# Reshaping a nanobody against arsenate reductase

The target was an arsenate reductase from Actinomycetes, or possibly one domain of it.

Target sequence: MDSLLTTDACTLPTTDRPLRLAEFDDLFETSVHQAEFAGDLVRLQLTGEVGLEARVRDLAERESACCSFFTFELTGDDEHLTLDISVLPQHRDLLDDLAARARRLSA

Starting nanobody: QLQLVESGGGLVQAGGSMRLSCAASGFTNIEGMGWHRQAPGKQRELVAKIRGNVKTYDDSVKGRFTISRDNTKNTVYLQMNSLKVEDTAVYYCAAEDASYDDDDPYWGQGTQVTVSS

Predicted starting complex, target first:
């Protein structure tokens, strides 16, 4: 089972989780051109249209408000944006599942 | 009384480190805190901000500056490493509070950071 849909560490209602994951999937599919995976850190390189940084920041902030296991760091601008996603070790499986989606969809 | 109190500024040699602190009081629902800076003759620009578990950095400070927040003290910190002369500026603490239905951030008085070569 995908741990992102079933985890008790998130307050987002379970019926809303597929919609939130679809937002991340769309981002991975349309804007991520490089992903690096290192233990408890995923680094994504993104590029896209005007407004990408604000869109990514909004998504990250909404995720952070309901699900506290990810830490997000954004650096750069709409043309060259870096998004770092990290977790504490006890939540590594959640990051691994998100990374697998990113790897699958950004290729 | 809404207050932002900055501390930690001063003179430092290039390559050095410095930590800024900003304590907020009187706020009821701080959504985010951050640091902006204004160098002589330039406009104030974002350096870093933190909102929940999301941190944003200006590209010029990536890898050198780290923002963090102690929610129990309503205090934001800026750890500045590998300082460059170009980092010389007045650094302003900023806070956004949802309770006041106001889009403008609240500003501190600023603290001078001077990096000498």
């Amino acid at each position: 089972m995908d741990s992102l849909l079933t985890t008790d560490a998130c307050t987002l209602p379970t019926t809303d989780r597929p919609l939130r994951l679809a937002e991340f999937d769309d981002l991975f599919e349309t804007s991520v051109h490089q992903a690096e995976f290192a233990g408890d850190l995923v680094r994504l390189q993104l590029t896209g249209e005007v407004g990408l940084e604000a869109r990514v920041r909004d998504l990250a902030e909404r995720e952070s408000a309901c699900c506290s296991f990810f830490t997000f760091e954004l650096t750069g601008d709409d043309e060259h944006l870096t998004l770092d996603i990290s977790v504490l070790p006890q939540h590594r499986d959640l990051l691994d599942d998100l990374a697998a989606r990113a790897r699958r969809l950004s290729a | 009384q809404l207050q932002l109190v900055e501390s930690g500024g001063g003179l430092v040699q290039a390559g050095g480190s410095m930590r800024l602190s900003c304590a907020a009081s009187g706020f009821t629902n701080i959504e985010g805190m951050g640091w902006h800076r204004q160098a002589p003759g330039k406009q104030r620009e974002l350096v870093a901000k933190i909102r929940g578990n999301v941190k944003t950095y200006d590209d010029s400070v990536k890898g050198r500056f780290t923002i963090s927040r102690d929610n129990t003290k309503n205090t934001v910190y800026l750890q500045m490493n590998s300082l460059k002369v170009e980092d010389t500026a007045v650094y302003y603490c900023a806070a956004e509070d949802a309770s006041y239905d106001d889009d403008d951030p609240y500003w501190g008085q600023g603290t001078q950071v001077t990096v000498s070569s």

Nothing was measured: all structures and effects on binding were computed. Numbering is sequential along each chain and follows no antibody scheme.

The target's site combined a helical patch (A60, E61, S64) with a strand (T71 to T75) and neighbouring loops. The starting binder approached mainly through its CDR2 loop, pairing backbone to backbone with that strand. Each variant was built on, and compared with, the best design so far, called the working design.

## 1. R51Y + Y57H

Binder R51 formed a salt bridge with target E61, while binder Y57 paired with the backbone of target L74. Replacing both was predicted to be deleterious, and the starting design was kept. No reliable pose emerged. Losing the charge pair may have mattered, but neither substitution was tested alone.

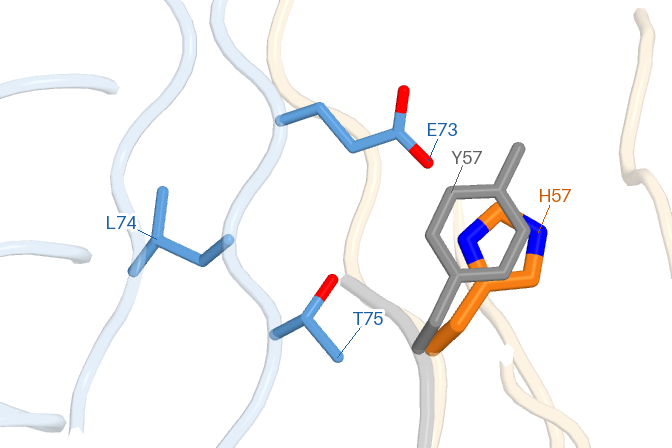
Y57H beside target E73, L74 and T75, with the old side chain gray, the new one orange and target residues blue. These views use one predicted model apiece and draw its polar contacts as dashes; the text follows the consensus of the predictions, so the two can differ.

## 2. R51P

Proline replaced the arginine that lay against target E61. The variant scored far below the working design and could not be placed with confidence. Proline removes the charge and backbone NH and restricts the chain, so it may have distorted the loop as well.

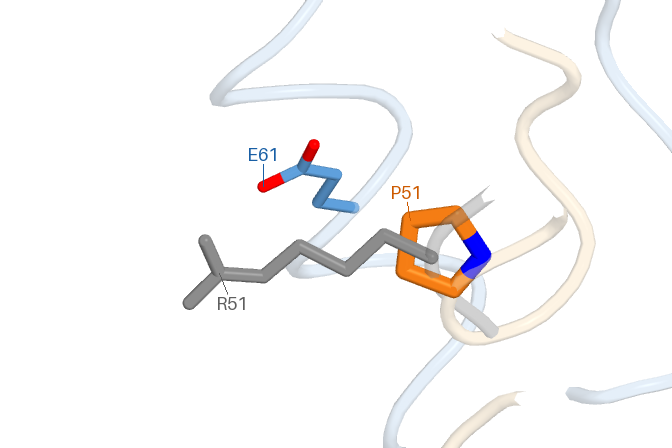
R51P beside target E61.

## 3. V54W + K55L

Binder V54 nestled among target A60, E61 and F72. Binder K55 touched target E73 and made backbone hydrogen bonds with F72 and L74. The pair of substitutions was expected to hurt badly. The pose was uncertain, though tryptophan was plausibly too large for valine's niche.

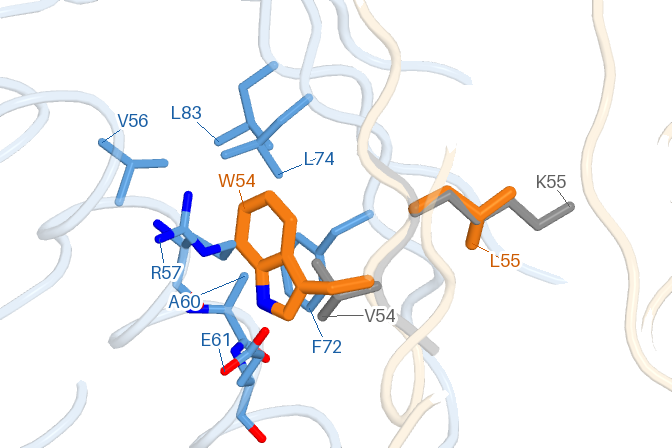
V54W + K55L laid onto the earlier pose, near target A60, E61, F72 and L74.

## 4. G52L + T56Y

Binder G52 only grazed target S64, and binder T56 had little contact with target E53, R57 and L74. This variant was predicted to be beneficial and became the working design.

The leucine rested on target S64 and A65, while the tyrosine lay against L74 and hydrogen-bonded to the G76 backbone. Both larger side chains probably filled unused space, although their contributions could not be separated.

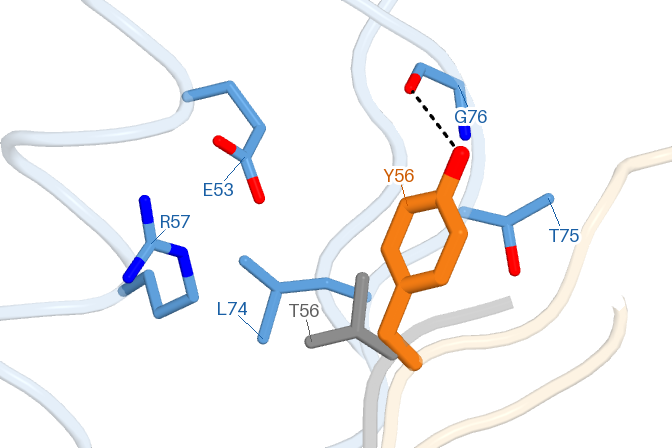
T56Y among target E53, R57, L74, T75 and G76.

## 5. K55R

Arginine replaced the lysine that touched target E73 and paired with F72 and L74. The predicted effect was neutral, so the working design stood. The backbone bonds survived while the E73 contact lapsed, suggesting that the main chain did much of the work here.

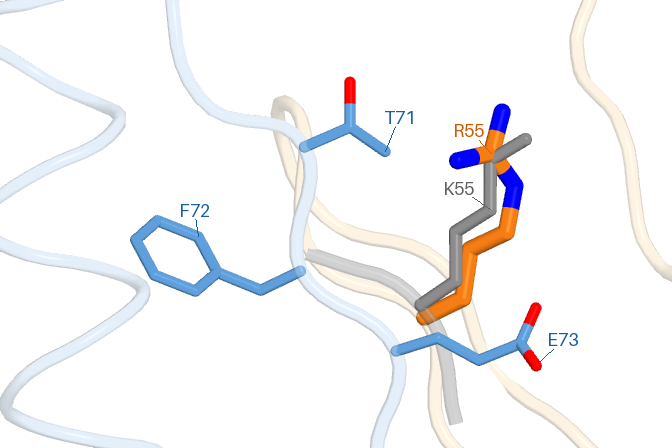
K55R beside target T71, F72 and E73.

## 6. R51Y + L52T

Binder R51 held the salt bridge to target E61, and binder L52 covered target S64 and A65. With both changed, the variant scored far below the working design. It had no dependable pose, perhaps because two holds on the helix were weakened together.

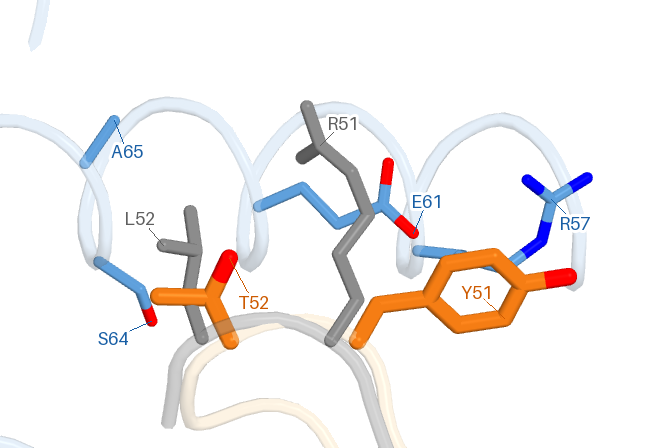
R51Y + L52T near target R57, E61, S64 and A65.

## 7. L52F

The leucine against target S64 and A65 became phenylalanine. This was predicted to be strongly deleterious. The ring kept both neighbours and also reached target E61, so the contacts did not explain the drop. A rigid aromatic group may have fitted the helix surface less comfortably.

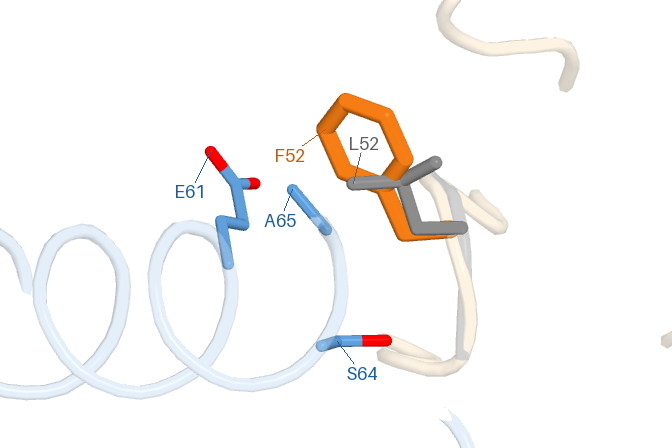
L52F beside target E61, S64 and A65.

## 8. R51G

Glycine removed the side chain that paired with target E61. The substitution was expected to hurt and was not kept.

The backbones of binder G51, L52 and N53 now hydrogen-bonded to E61. L52 left target S64 and A65, and N53 traded its bond to S64 for simple contact. This rearrangement apparently could not make up for the lost salt bridge and leucine packing.

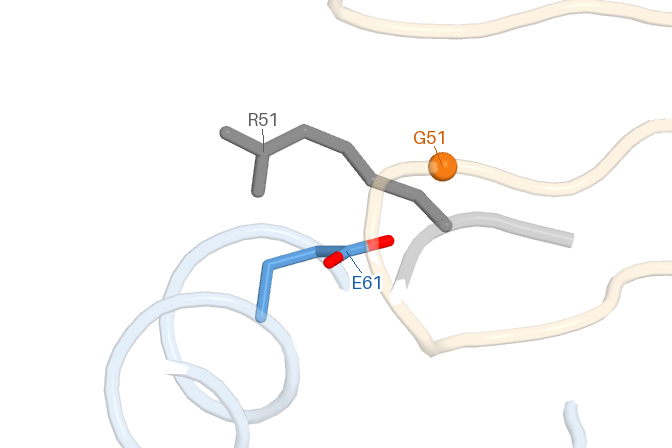
R51G beside target E61.

## 9. R51K + K55R

Two positive residues traded identities: binder R51, facing target E61, and binder K55, running along target F72 to L74. The variant scored above the working design and replaced it.

K51 retained the salt bridge, and R55 the backbone pairing. Since K55R alone had been neutral, the gain probably came from R51K or its combination with R55. The contacts did not show why lysine was preferred.

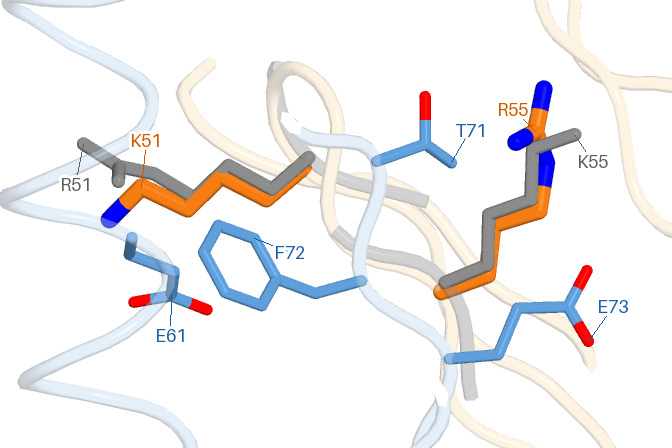
R51K + K55R with target E61, T71, F72 and E73.

## 10. K51H + Y56W

Binder K51 was paired with target E61, while binder Y56 now touched target E53 and L74 and bonded to the G76 backbone. Together the substitutions were predicted to be neutral, and neither was adopted.

H51 hydrogen-bonded to E61, W56 kept the L74 and G76 interactions, and binder R55 gained contact with target E73. Each replacement seemed able to cover its predecessor's role, though opposing effects could have cancelled.

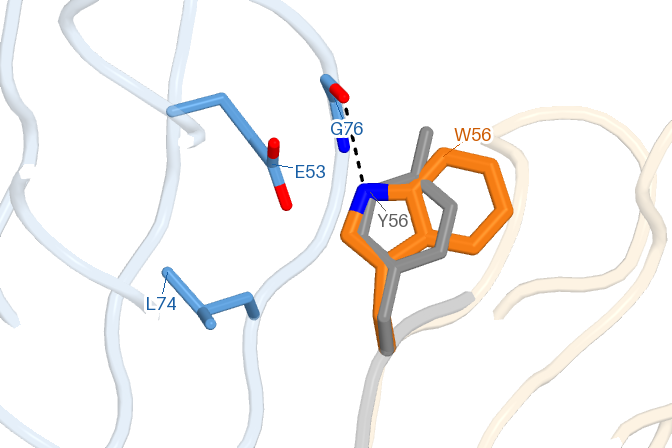
Y56W beside target E53, L74 and G76.

## 11. V54R + Y56F

Binder V54 sat against target A60, E61 and F72, and binder Y56 reached target E53, L74 and G76. Changing both was expected to hurt severely, and no trustworthy pose was found. Arginine may have crowded the valine site, while phenylalanine lacked a side-chain hydrogen-bond donor.

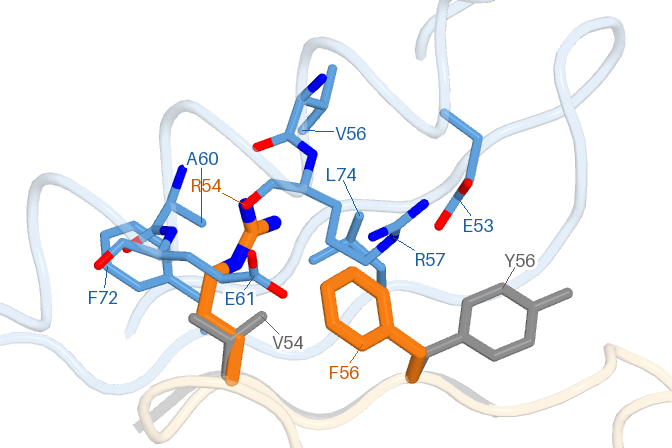
V54R + Y56F laid onto the earlier pose, near target E53, A60, E61, F72 and L74.

## 12. L52I + Y57S

Binder L52 lay on target S64 and A65, and binder Y57 made backbone bonds with target L74 and G76. The variant scored far below the working design.

I52 kept leucine's partners, while S57 kept only the L74 bond. Elsewhere, binder R55 gained a salt bridge to target E73 and binder K62 moved away from the like-charged target R43, yet neither rescued the variant. Isoleucine's branching near the backbone or serine's small, polar side chain could have been responsible.

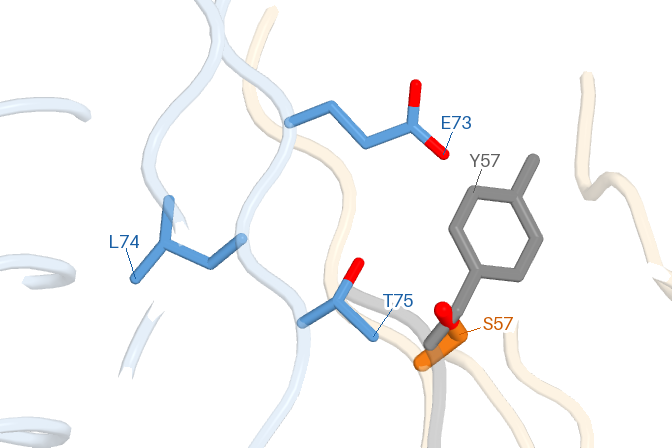
Y57S beside target E73, L74 and T75.

## 13. N29D

Binder N29, in CDR1, had no lasting contact with the target. Its replacement was predicted to be neutral and was not carried forward. Aspartate made no steady contact either, so the added charge was probably too remote to matter.

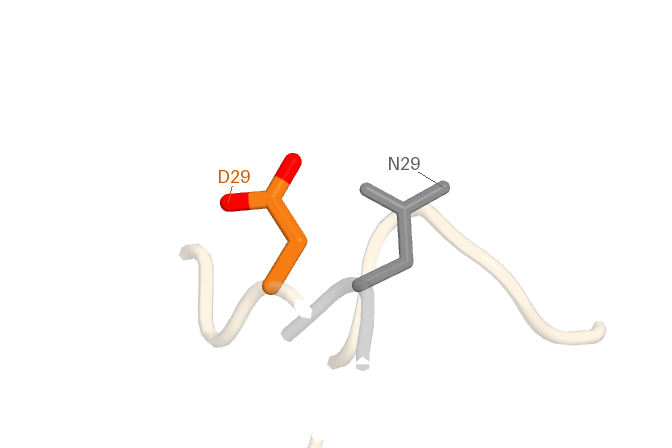
N29D, with no target residue near enough to draw.

## 14. V54T + R55H

Binder V54 occupied the niche by target A60, E61 and F72, and binder R55 paired with the target strand. These substitutions were predicted to be highly deleterious, leaving the pose unresolved. Threonine is close to valine in size, so its polarity may have been unwelcome, but histidine could also have caused the loss.

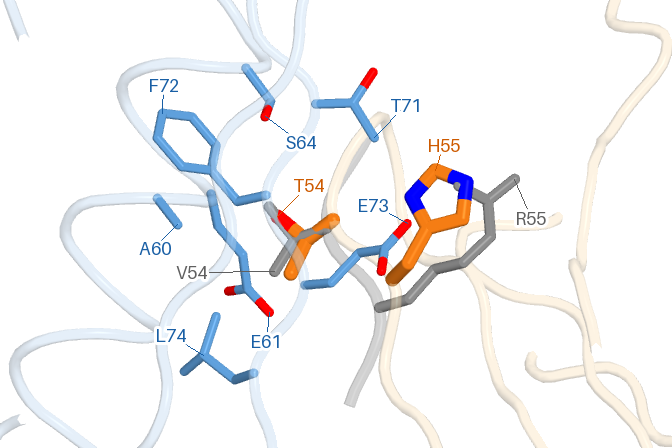
V54T + R55H near target A60, E61, F72, E73 and L74.

## 15. K51M + N53S

Binder K51 supplied the charge opposite target E61. Binder N53 hydrogen-bonded to target S64 and F72 through its backbone, and to the S68 backbone through its side chain. The variant scored far below the working design, without a convincing pose. Methionine cannot form a salt bridge, and serine may have been too short to reach S68.

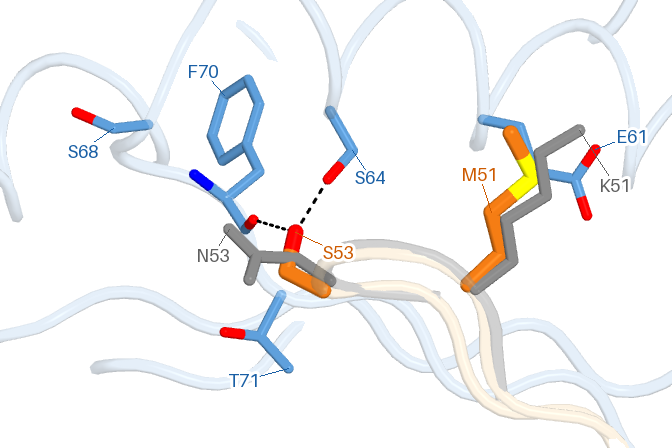
K51M + N53S with target E61, S64, S68, F70 and T71.

## 16. Y57I

Isoleucine replaced the tyrosine whose backbone bonded to target L74 and G76. The substitution was expected to help, and this variant became the working design.

I57 kept the L74 bond, added a backbone bond to target T75 and leaned on E73. That glutamate also gained contact with binder R55 and a salt bridge with framework K62. A closer fit around E73 seemingly outweighed the loss of the G76 bonds and of binder Y56's contact with target E53.

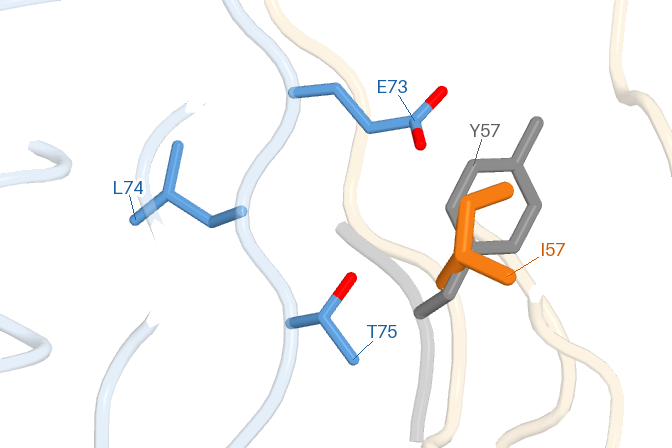
Y57I beside target E73, L74 and T75.

## 17. I57N

Binder I57, which touched target E73 and bonded to L74 and T75, became the similarly sized but polar asparagine. A large deleterious effect was predicted.

N57 hydrogen-bonded to E73 and retained the L74 pairing, but lost the E73 packing and T75 bond. Binder K62 also lost its salt bridge to E73. New hydrogen bonds elsewhere did not compensate, suggesting that nonpolar bulk at position 57 supported the surrounding interface.

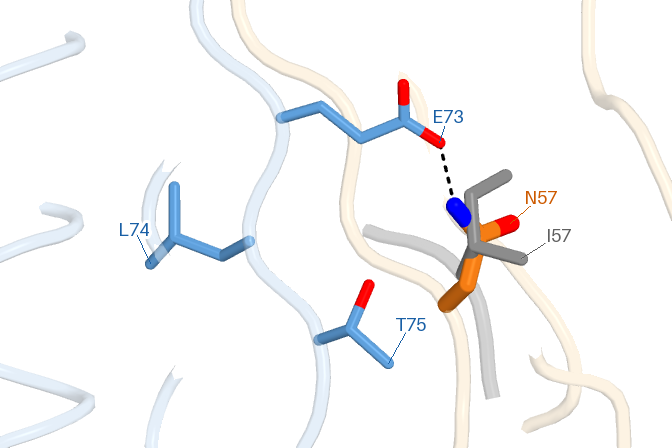
I57N beside target E73, L74 and T75.

## 18. K51R + N53I

Binder K51, opposite target E61, reverted to arginine, and isoleucine replaced binder N53, which bonded to target S64, S68 and F72. The variant scored far below the working design and had no well-defined pose. Arginine had been accommodated earlier, making N53I the likelier cause, as isoleucine cannot reproduce the amide's hydrogen bond.

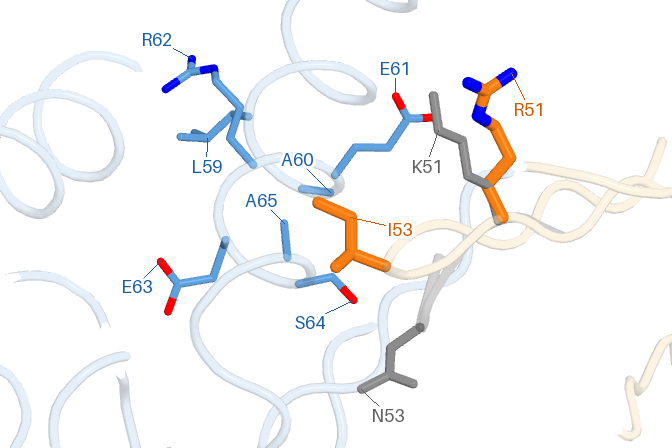
K51R + N53I laid onto the earlier pose, beside target residues L59 through A65.

## The final design

Variant 16 was the best overall, carrying R51K + G52L + K55R + T56Y + Y57I. It scored far above the starting design, and its interface was predicted with confidence.

Final sequence: QLQLVESGGGLVQAGGSMRLSCAASGFTNIEGMGWHRQAPGKQRELVAKIKLNVRYIDDSVKGRFTISRDNTKNTVYLQMNSLKVEDTAVYYCAAEDASYDDDDPYWGQGTQVTVSS

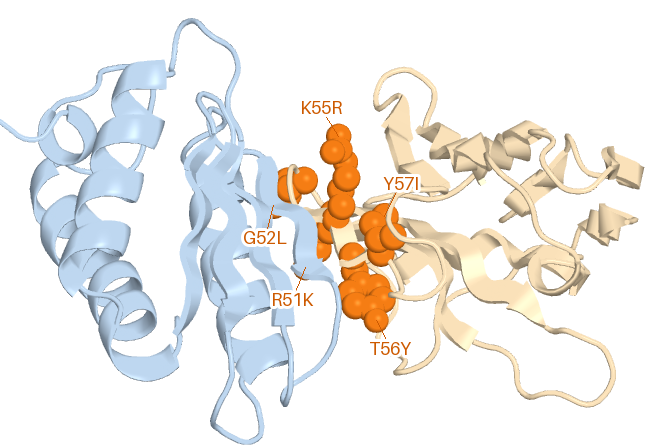
The final complex, with the target pale blue, the binder pale orange and side chains that differ from the start as orange spheres.

## What this target wants from a binder

The predictions favored a CDR2 whose backbone at positions 53, 55 and 57 paired with target F72 and L74. Facing the helix, they favored lysine at 51 for target E61, leucine at 52 over S64 and A65, and a small nonpolar valine at 54. Asparagine at 53 reached the target S68 backbone. The case for N53 and V54 was less direct, since both were changed only alongside other residues.

Along the strand, either lysine or arginine served at binder position 55, and a large aromatic at 56 covered target L74. Isoleucine was preferred at 57, against target E73, with binder K62 forming salt bridges to target E73 and D84.

The predictions argued against proline or glycine at 51, phenylalanine at 52 and asparagine at 57, and more tentatively against bulky or polar residues at 54. Extra contacts alone did not ensure better predicted binding: the favored side chains fitted the local surface while preserving the E61 salt bridge and the strand pairing.